# Substitutions in a nanobody against a winged helix-turn-helix protein

The only tryptophan in the target sequence lay in a loop at the binding site, where its backbone paired with CDR3 of the starting design. The target was a winged helix-turn-helix domain-containing protein from Chloroflexia, and the binder was a 123-residue nanobody (VHH). All structures and outcomes described here came from computation, and none was measured in an experiment.

Target sequence: MARARAFDDEHQPASIAAATQSQTRWTDDEDAVLIERHDAHAYVLARELRRTLYSVRHRRDRLRRRGLLP

Starting design: QVQLQESGGGLVQAGGSLRVSCAASGRTFGLQTMAWFRQAPGKEREFLAAMSRKGTAVYGDSVRGRFTISRDYAKNSVDLQLDGLRPEDTAVYYCAARLSRDGGLLDDDFEYWGQGTQVTVSS

A model of the two together, with the target as the first chain:
């Protein structure tokens, strides 16, 4: 818990700087990436998708609650 | 603008199979993604499968390997083949659709919903 939060706090500024898709709606293709790569670290996915770390974590949590992720 | 009608639900024995179908009518030009969800009483609605206009299929974690989605682009219909059915698969099965290219696979990404068809699996 504390270790994961510390990692996120440390790396969120860099993820914001690299994000070029802030504020756009999630798409089928992006959700498919999250589903296929469900065990990848959220920071890796954030860089690939050009979204923020917190946005990726939030989207994954929603997908998991609806049964799209284990 | 788009109407969805499910059919094919019913009662089936555990281990059996059933095919549910969904037909879209109305202003269906450019339908992007069609999907199946289900909901049992007292539970949250669960994603089962989706098929995009490009033919990409995505499956929910609990049904992968047992359920198969297929889509007829000429008829604007989508079917879900339900194999290896268990009592836990008992639910109302809902068809959903989205016209917009912008949107993913969560409930609120789908604009149109059918009224549902009941699937009941007895032991």
């Amino acid at each position: 818990m504390a270790r994961a939060r510390a990692f996120d706090d440390e790396h969120q500024p860099a993820s914001i700087a690299a994000a070029t898709q802030s504020q756009t709606r999630w798409t089928d293709d992006e959700d498919a990436v999250l589903i296929e790569r469900h065990d990848a670290h959220a920071y890796v996915l954030a860089r690939e998708l050009r979204r923020t770390l917190y946005s990726v974590r939030h989207r994954r949590d929603r997908l998991r609650r609806r049964g799209l992720l284990p | 603008q788009v109407q969805l009608q499910e059919s094919g639900g019913g009662l089936v024995q555990a281990g059996g199979s059933l095919r549910v179908s969904c037909a879209a009518s109305g202003r269906t030009f450019g339908l992007q993604t069609m999907a199946w969800f289900r909901q049992a009483p007292g539970k949250e609605r669960e994603f089962l499968a989706a098929m995009s206009r490009k033919g990409t299929a995505v499956y929910g974690d609990s049904v992968r390997g047992r359920f198969t989605i297929s889509r007829d682009y000429a008829k604007n219909s989508v079917d879900l083949q339900l194999d290896g059915l268990r009592p836990e698969d008992t639910a109302v099965y809902y068809c959903a659709a989205r016209l917009s290219r912008d949107g993913g696979l969560l409930d609120d990404d789908f604009e149109y919903w059918g009224q549902g068809t009941q699937v009941t699996v007895s032991s």

Residues were numbered sequentially along each chain, without an antibody numbering scheme. The target's tryptophan, W26, sat between R25 and T27, just ahead of a helix carrying the acidic D28, D29 and D31. A basic helical stretch presented R59, R62 and R66 around L63 and led into a tail running from G67 to P70. The binder's CDR3 spanned the acidic and basic regions, while its framework met R66 and the tail. Each design was built on the running best and compared with it.

## The charged faces of the site

The first design carried D109E in CDR3. The binder's D109 had formed salt bridges with target R25 and R59 while lying close to the like charge of target D31. In the prediction, the D109E variant seemed to bind more strongly than the starting design, and it became the running best.

E109 kept the bridge to R59, lost the one to R25 and remained near D31. Elsewhere, binder R45 gained a backbone hydrogen bond to target R66 as binder F47 lost its own, and binder V58 and L105 settled against target I35 and D28, respectively. The longer side chain may have preserved the pairing with R59 while letting the rest of the binder sit more favorably.

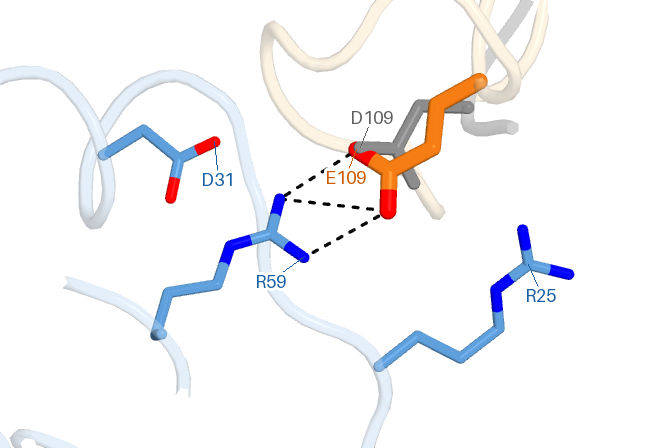
The D109E substitution is shown with target R25, D31 and R59, with the old side chain in gray, the new one in orange and the target's residues in blue. Throughout, dashed lines are the polar contacts of just the one model drawn; the description keeps to bonds found in a majority of the models.

The next design combined T33G in CDR1 with S52T in CDR2. Binder T33 had hydrogen-bonded to target D28, which binder S52 only grazed. Here the pair raised predicted binding, and both substitutions joined D109E in the running best.

G33 retained little contact with D28, but T52 rested against target D28 and D29 and hydrogen-bonded to D29. Binder R53 and D102 gained backbone hydrogen bonds to target D28 and R25, respectively, and binder K54 traded its salt bridge with D29 for packing. Threonine adds a methyl group while keeping a hydroxyl, and removing the side chain at position 33 may have helped CDR2 approach the acidic helix. Neither substitution was tested alone, so the gain belonged to the pair.

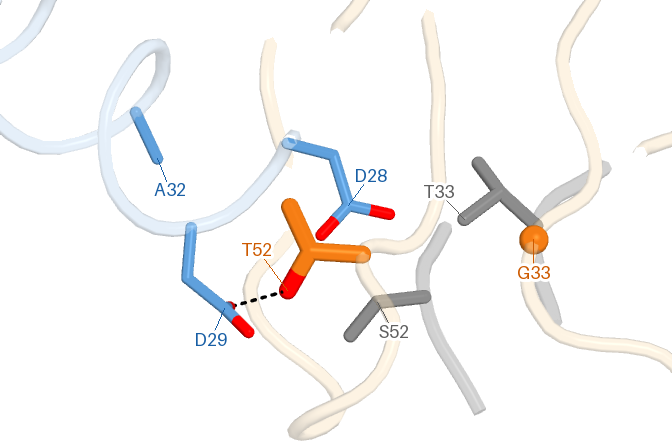
S52T and T33G are shown with target D28, D29 and A32.

## The tryptophan loop and the adjoining acidic residues

D102W changed a CDR3 aspartate that had lain against target R25 and made a backbone hydrogen bond to it. Predicted affinity showed no clear departure from the running best, which was retained. W102 spread across target Q23, R25 and T27, and binder R64 gained a salt bridge with target E36. However, the hydrogen bond to R25 disappeared, as did the backbone pairings of binder D61 with target G67 and binder G104 with target W26. The added contacts probably did little more than offset these losses.

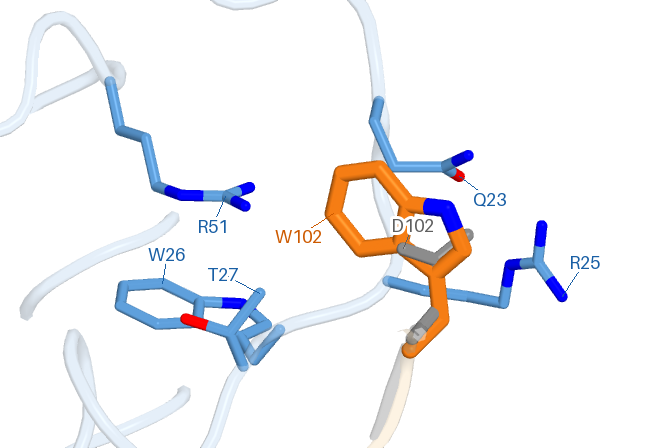
D102W is shown with target Q23, R25, W26, T27 and R51.

In CDR2, K54R replaced a lysine that had leaned on target D29. The computed consequence was that binding held, and the substitution was not carried forward. R54 met D29 as the lysine had, suggesting that either long, basic side chain could supply this contact.

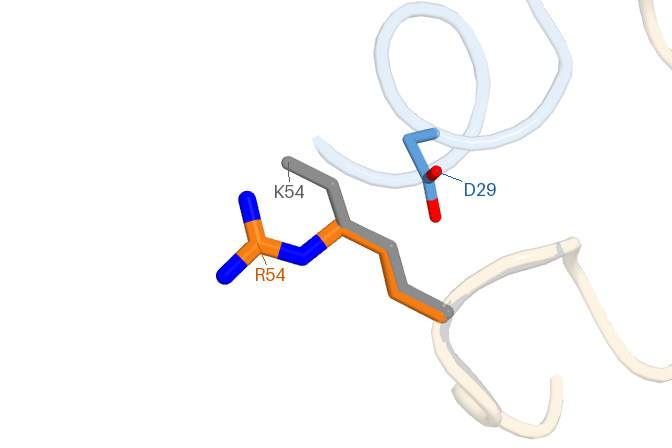
K54R is shown beside target D29.

S100D and L105V were introduced together in CDR3. Binder S100 had made no consistent target contact, whereas L105 had nestled against target D28, D31 and L68, with a backbone hydrogen bond to D31. The pair appeared detrimental to predicted binding and was dropped.

D100 formed a salt bridge with target R25, V105 kept the leucine's partners, and binder K54 gained a backbone hydrogen bond to target D29. These contacts did not explain the decline. The shorter valine may have filled the space less well, or another aspartate may have disturbed an already acidic CDR3, but the effects could not be separated.

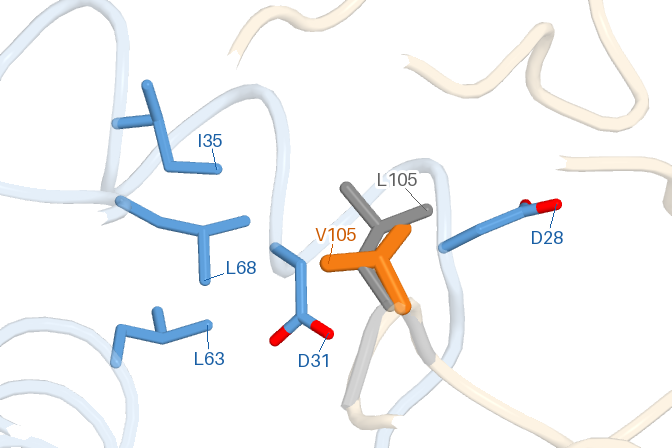
L105V is shown with target D28, D31, I35, L63 and L68.

G103I and G104Y replaced adjacent CDR3 glycines. Both had made backbone-to-backbone hydrogen bonds with target W26, and G103 had paired with target D28 in the same way. This variant was predicted to bind far less strongly than the running best and was discarded. It could not be placed reliably on the target, so its contacts were unknown. Glycine permits close backbone approach and unusual turns, and bulky side chains at one or both positions probably obstructed that arrangement.

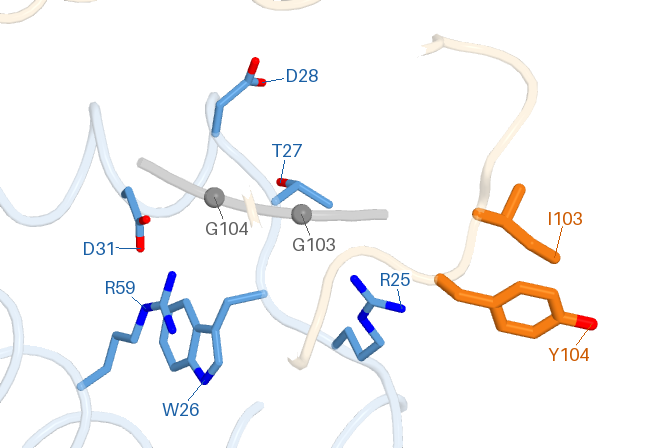
G103I and G104Y are laid onto the earlier design's pose, with target R25, W26, T27, D28, D31 and R59.

## Along the acidic helix

T52M altered the CDR2 threonine that had contacted target D28 and D29 and hydrogen-bonded to the latter. Here the substitution lowered modelled binding, so T52 stayed. M52 lay against target D28 and A32 but had no hydroxyl to offer D29. The backbone hydrogen bonds linking binder R53 to target D28 and binder R45 to target R66 were lost, and binder K54 returned from packing on D29 to a salt bridge. The longer side chain may have shifted CDR2 out of its close fit.

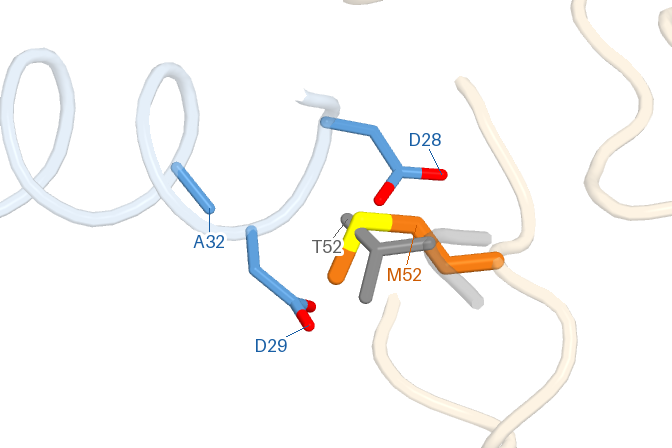
T52M is shown with target D28, D29 and A32.

Another design paired V58P in CDR2 with S100T in CDR3. Binder V58 had covered target A32 and I35, while S100 had lacked a stable partner. Expected affinity stayed about level with the running best, and neither substitution was adopted. P58 covered the same nonpolar patch, and T100 still found no steady contact. Binder T56 came to rest on A32, and binder K54 gained a backbone hydrogen bond to target D29. Proline, compact and nonpolar like valine, was plausibly an adequate replacement on this patch.

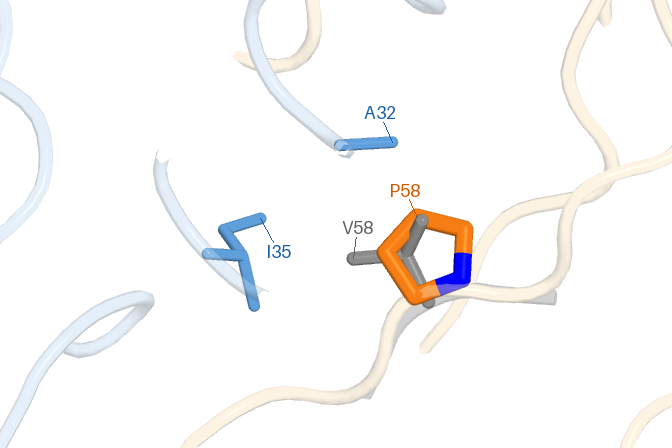
V58P is shown with target A32 and I35.

K54S shortened the CDR2 residue that had rested on target D29. Its predicted consequence was that binding held, leaving the running best unchanged. S54 engaged D29 through side-chain and backbone hydrogen bonds, but binder D61 and D102 lost their backbone hydrogen bonds to target G67 and R25, respectively. The gains and losses may have cancelled. Together with K54R, this suggested that position 54 tolerated a positive charge without requiring one.

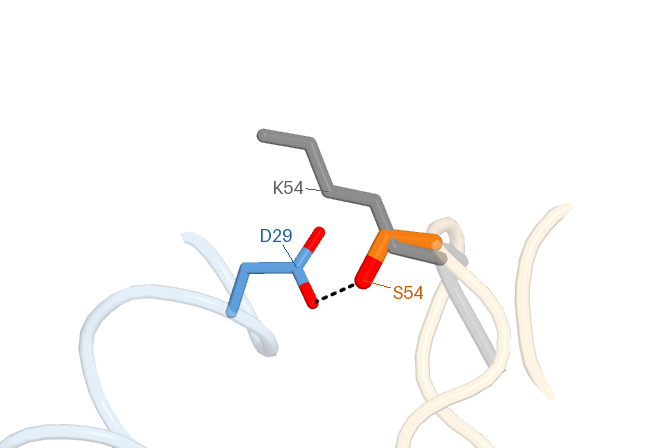
K54S is shown beside target D29.

G103T and L105Y were then combined in CDR3. The glycine had paired with the backbone of target W26 and D28, and the leucine had sat against target D28, D31 and L68. The combination appeared highly detrimental to computed binding and was set aside. No dependable binding geometry emerged. A branched threonine could have distorted the backbone pairing, and tyrosine could have been too large for the leucine's space; either or both might have been responsible.

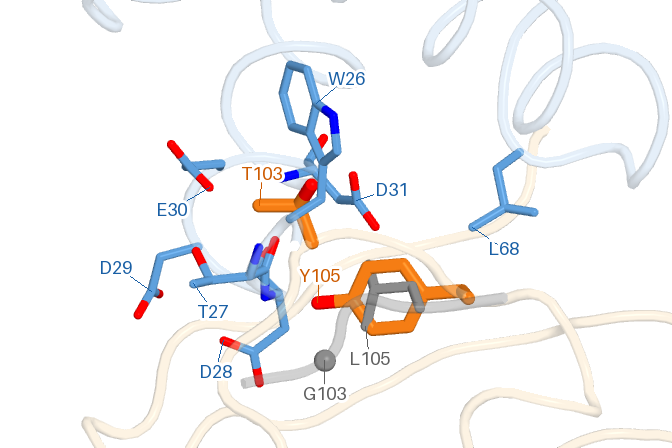
G103T and L105Y are laid onto the earlier design's pose, with target W26 through D31 and L68.

R101N replaced a CDR3 arginine that had only brushed target T27. In the model, the variant seemed to bind about as strongly as the running best, so R101 was kept. N101 was just as marginal a neighbor of T27. The position probably lay too far toward the edge of the interface for the lost charge and length to matter.

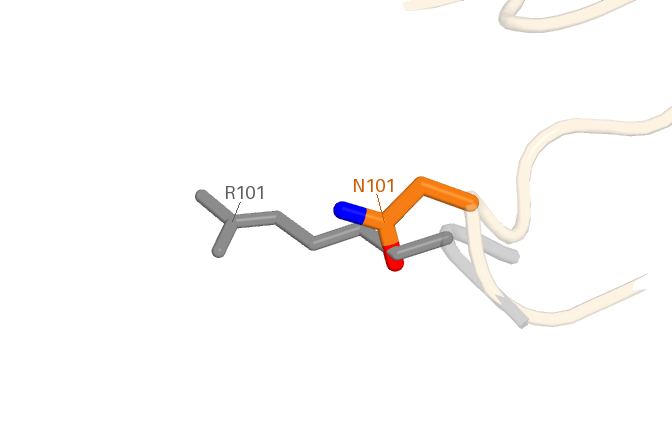
R101N is shown alone, with no target residue close enough to be drawn.

T52H put an imidazole ring in place of the CDR2 threonine that had packed against target D28 and D29 and hydrogen-bonded to D29. Here predicted binding fell sharply, and the threonine was again retained.

H52 made the same kinds of contact with the same residues, so its own contacts did not account for the drop. Elsewhere, binder R53 lost its backbone hydrogen bond to D28, and binder D61 lost its pairing with target G67. Both methionine and histidine had cost the R53 bond, which suggested that a larger residue at position 52 displaced the neighboring backbone even when it could still bond to D29.

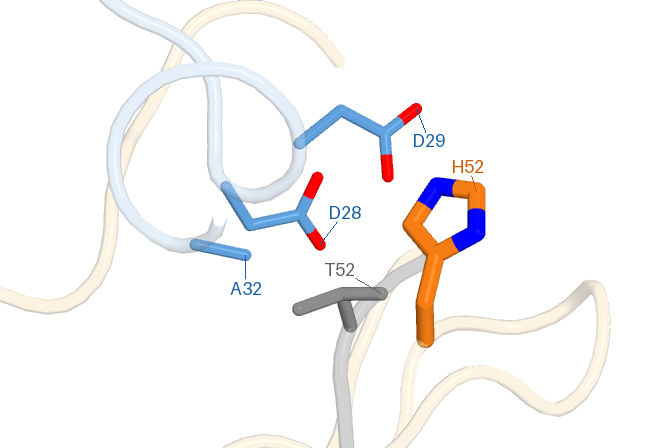
T52H is shown with target D28, D29 and A32.

K54Y in CDR2 was tested with L105R in CDR3. The lysine had touched target D29, and the leucine target D28, D31 and L68. Predicted affinity showed a steep decline from the running best, and the pair was rejected. The modelled complex was too uncertain for contacts to be assigned. Although arginine might seem suited to the nearby aspartates, a long, charged side chain may have fitted poorly beside L68. The tolerance seen earlier at position 54 made L105R the likelier cause, but an effect of the tyrosine could not be excluded.

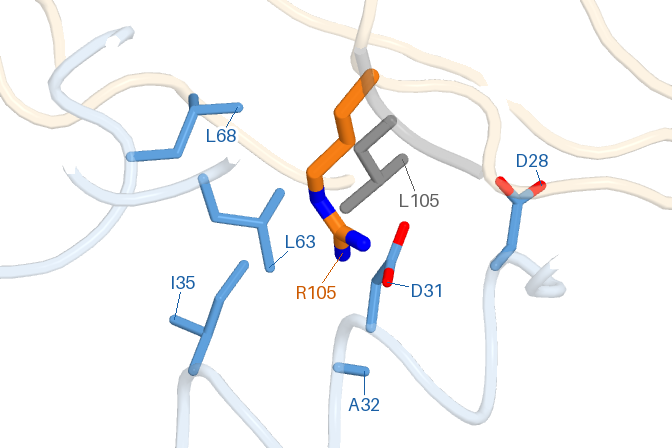
L105R is shown with target D28, D31, A32, I35, L63 and L68.

R98W and G103L changed two CDR3 partners of target D28. Binder R98 had formed a salt bridge with it, and G103 had bonded to its backbone and that of target W26. The computed consequence was that binding worsened greatly, and neither substitution was kept. The variant had no trustworthy placement on the target. Tryptophan could not have supplied the charge pairing, and leucine may have crowded the backbone contact. Because the other designs lacking G103 had also fared very poorly, the separate importance of R98 remained unresolved.

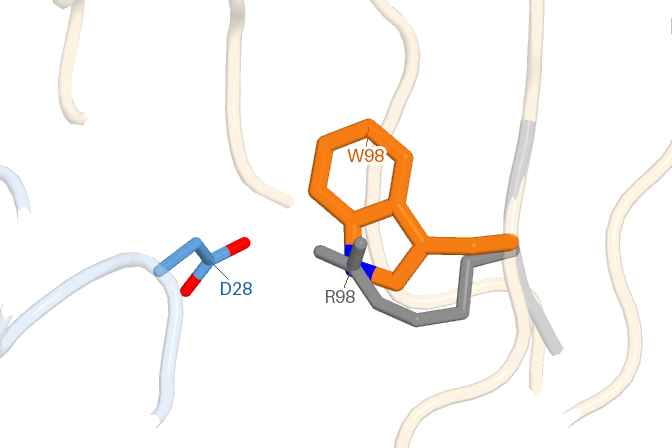
R98W is laid onto the earlier design's pose beside target D28.

## The arginine-rich helix

E109K reversed the charge of the CDR3 glutamate that had bridged to target R59 while lying near target D31. The reversal appeared severely detrimental to predicted binding, and E109 was retained.

K109 lost the salt bridge and lay near the like charge of target R25. Binder G103 gained a backbone hydrogen bond to R59, but binder E44 and R45 lost their links to target R66, and binder D102 lost its hydrogen bond to R25. With both aspartate and glutamate favored over lysine, the target's arginines apparently mattered more at this position than repulsion from D31.

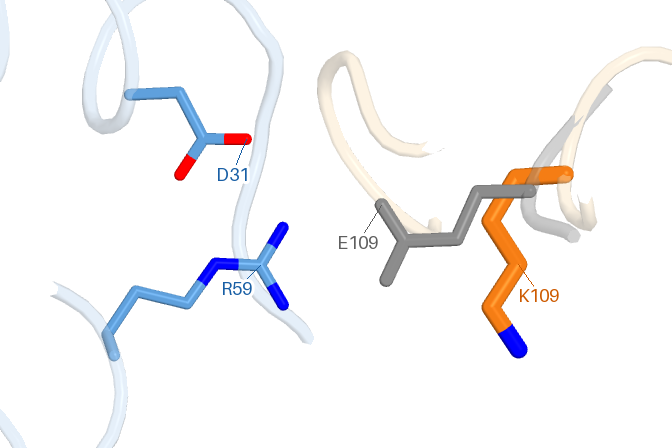
E109K is shown with target D31 and R59.

G104N was combined with D108F, both in CDR3. Binder G104 had paired with the backbone of target W26, and D108 had formed a salt bridge with target R62. The variant was expected to bind much less strongly than the running best and was not carried forward. Its position on the target could not be established. Asparagine may have disturbed the glycine turn, and phenylalanine removed a charge that complemented R62, but their individual contributions were unknown.

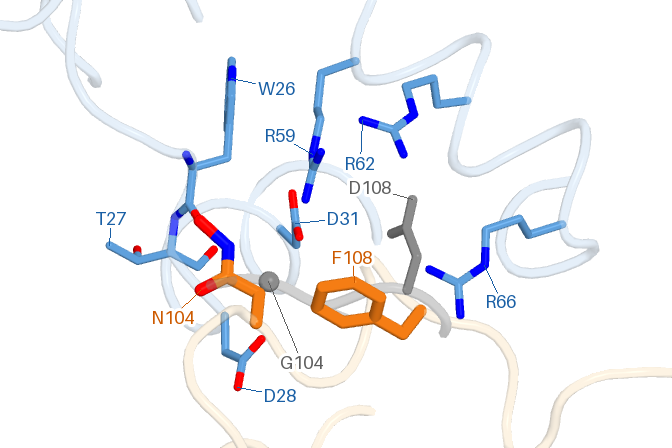
G104N and D108F are shown with target W26, T27, D28, D31, R59, R62 and R66.

## The whole interface

The best design overall carried T33G, S52T and D109E. It was predicted to bind far better than the starting design, and its interface was modelled with confidence.

Final design: QVQLQESGGGLVQAGGSLRVSCAASGRTFGLQGMAWFRQAPGKEREFLAAMTRKGTAVYGDSVRGRFTISRDYAKNSVDLQLDGLRPEDTAVYYCAARLSRDGGLLDDEFEYWGQGTQVTVSS

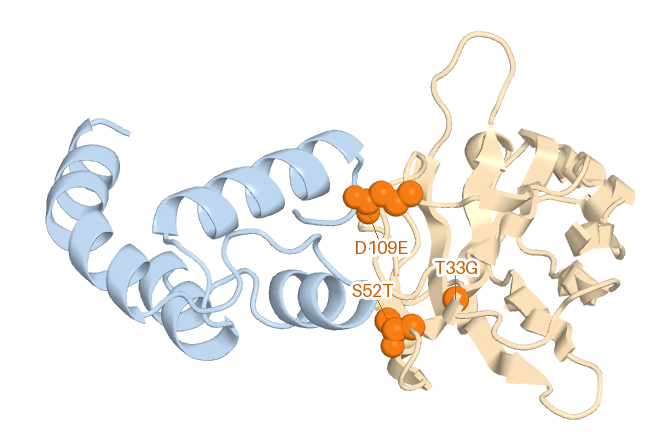
The whole final complex is shown with the target in pale blue, the binder in pale orange and the side chains that differ from the start as orange spheres.

The predictions favored a binder whose CDR3 backbone lay close against target W26 and D28, with glycines at positions 103 and 104 and a leucine at 105 reaching target L68. Every design that changed one of these fared worse, although each carried two substitutions. Along the basic helix, the favored design offered acidic side chains: binder E109 met target R59, D108 met R62, and D107 and framework E44 met R66. Binder L106 added nonpolar packing around target L63. Of these positions, only 109 was varied alone, and glutamate served best there.

At the acidic helix, the predictions favored a compact, hydrogen-bonding threonine at binder position 52 together with glycine at 33. They were also consistent with keeping binder R98 opposite target D28 and a small nonpolar residue at 58 over target A32 and I35. Binder positions 54, 101 and 102 accepted the single substitutions tried, without predicted gain. The changes to avoid, according to the predictions, were added bulk at 52, side chains on the CDR3 glycine pair, replacement of L105 and a positive charge at 109.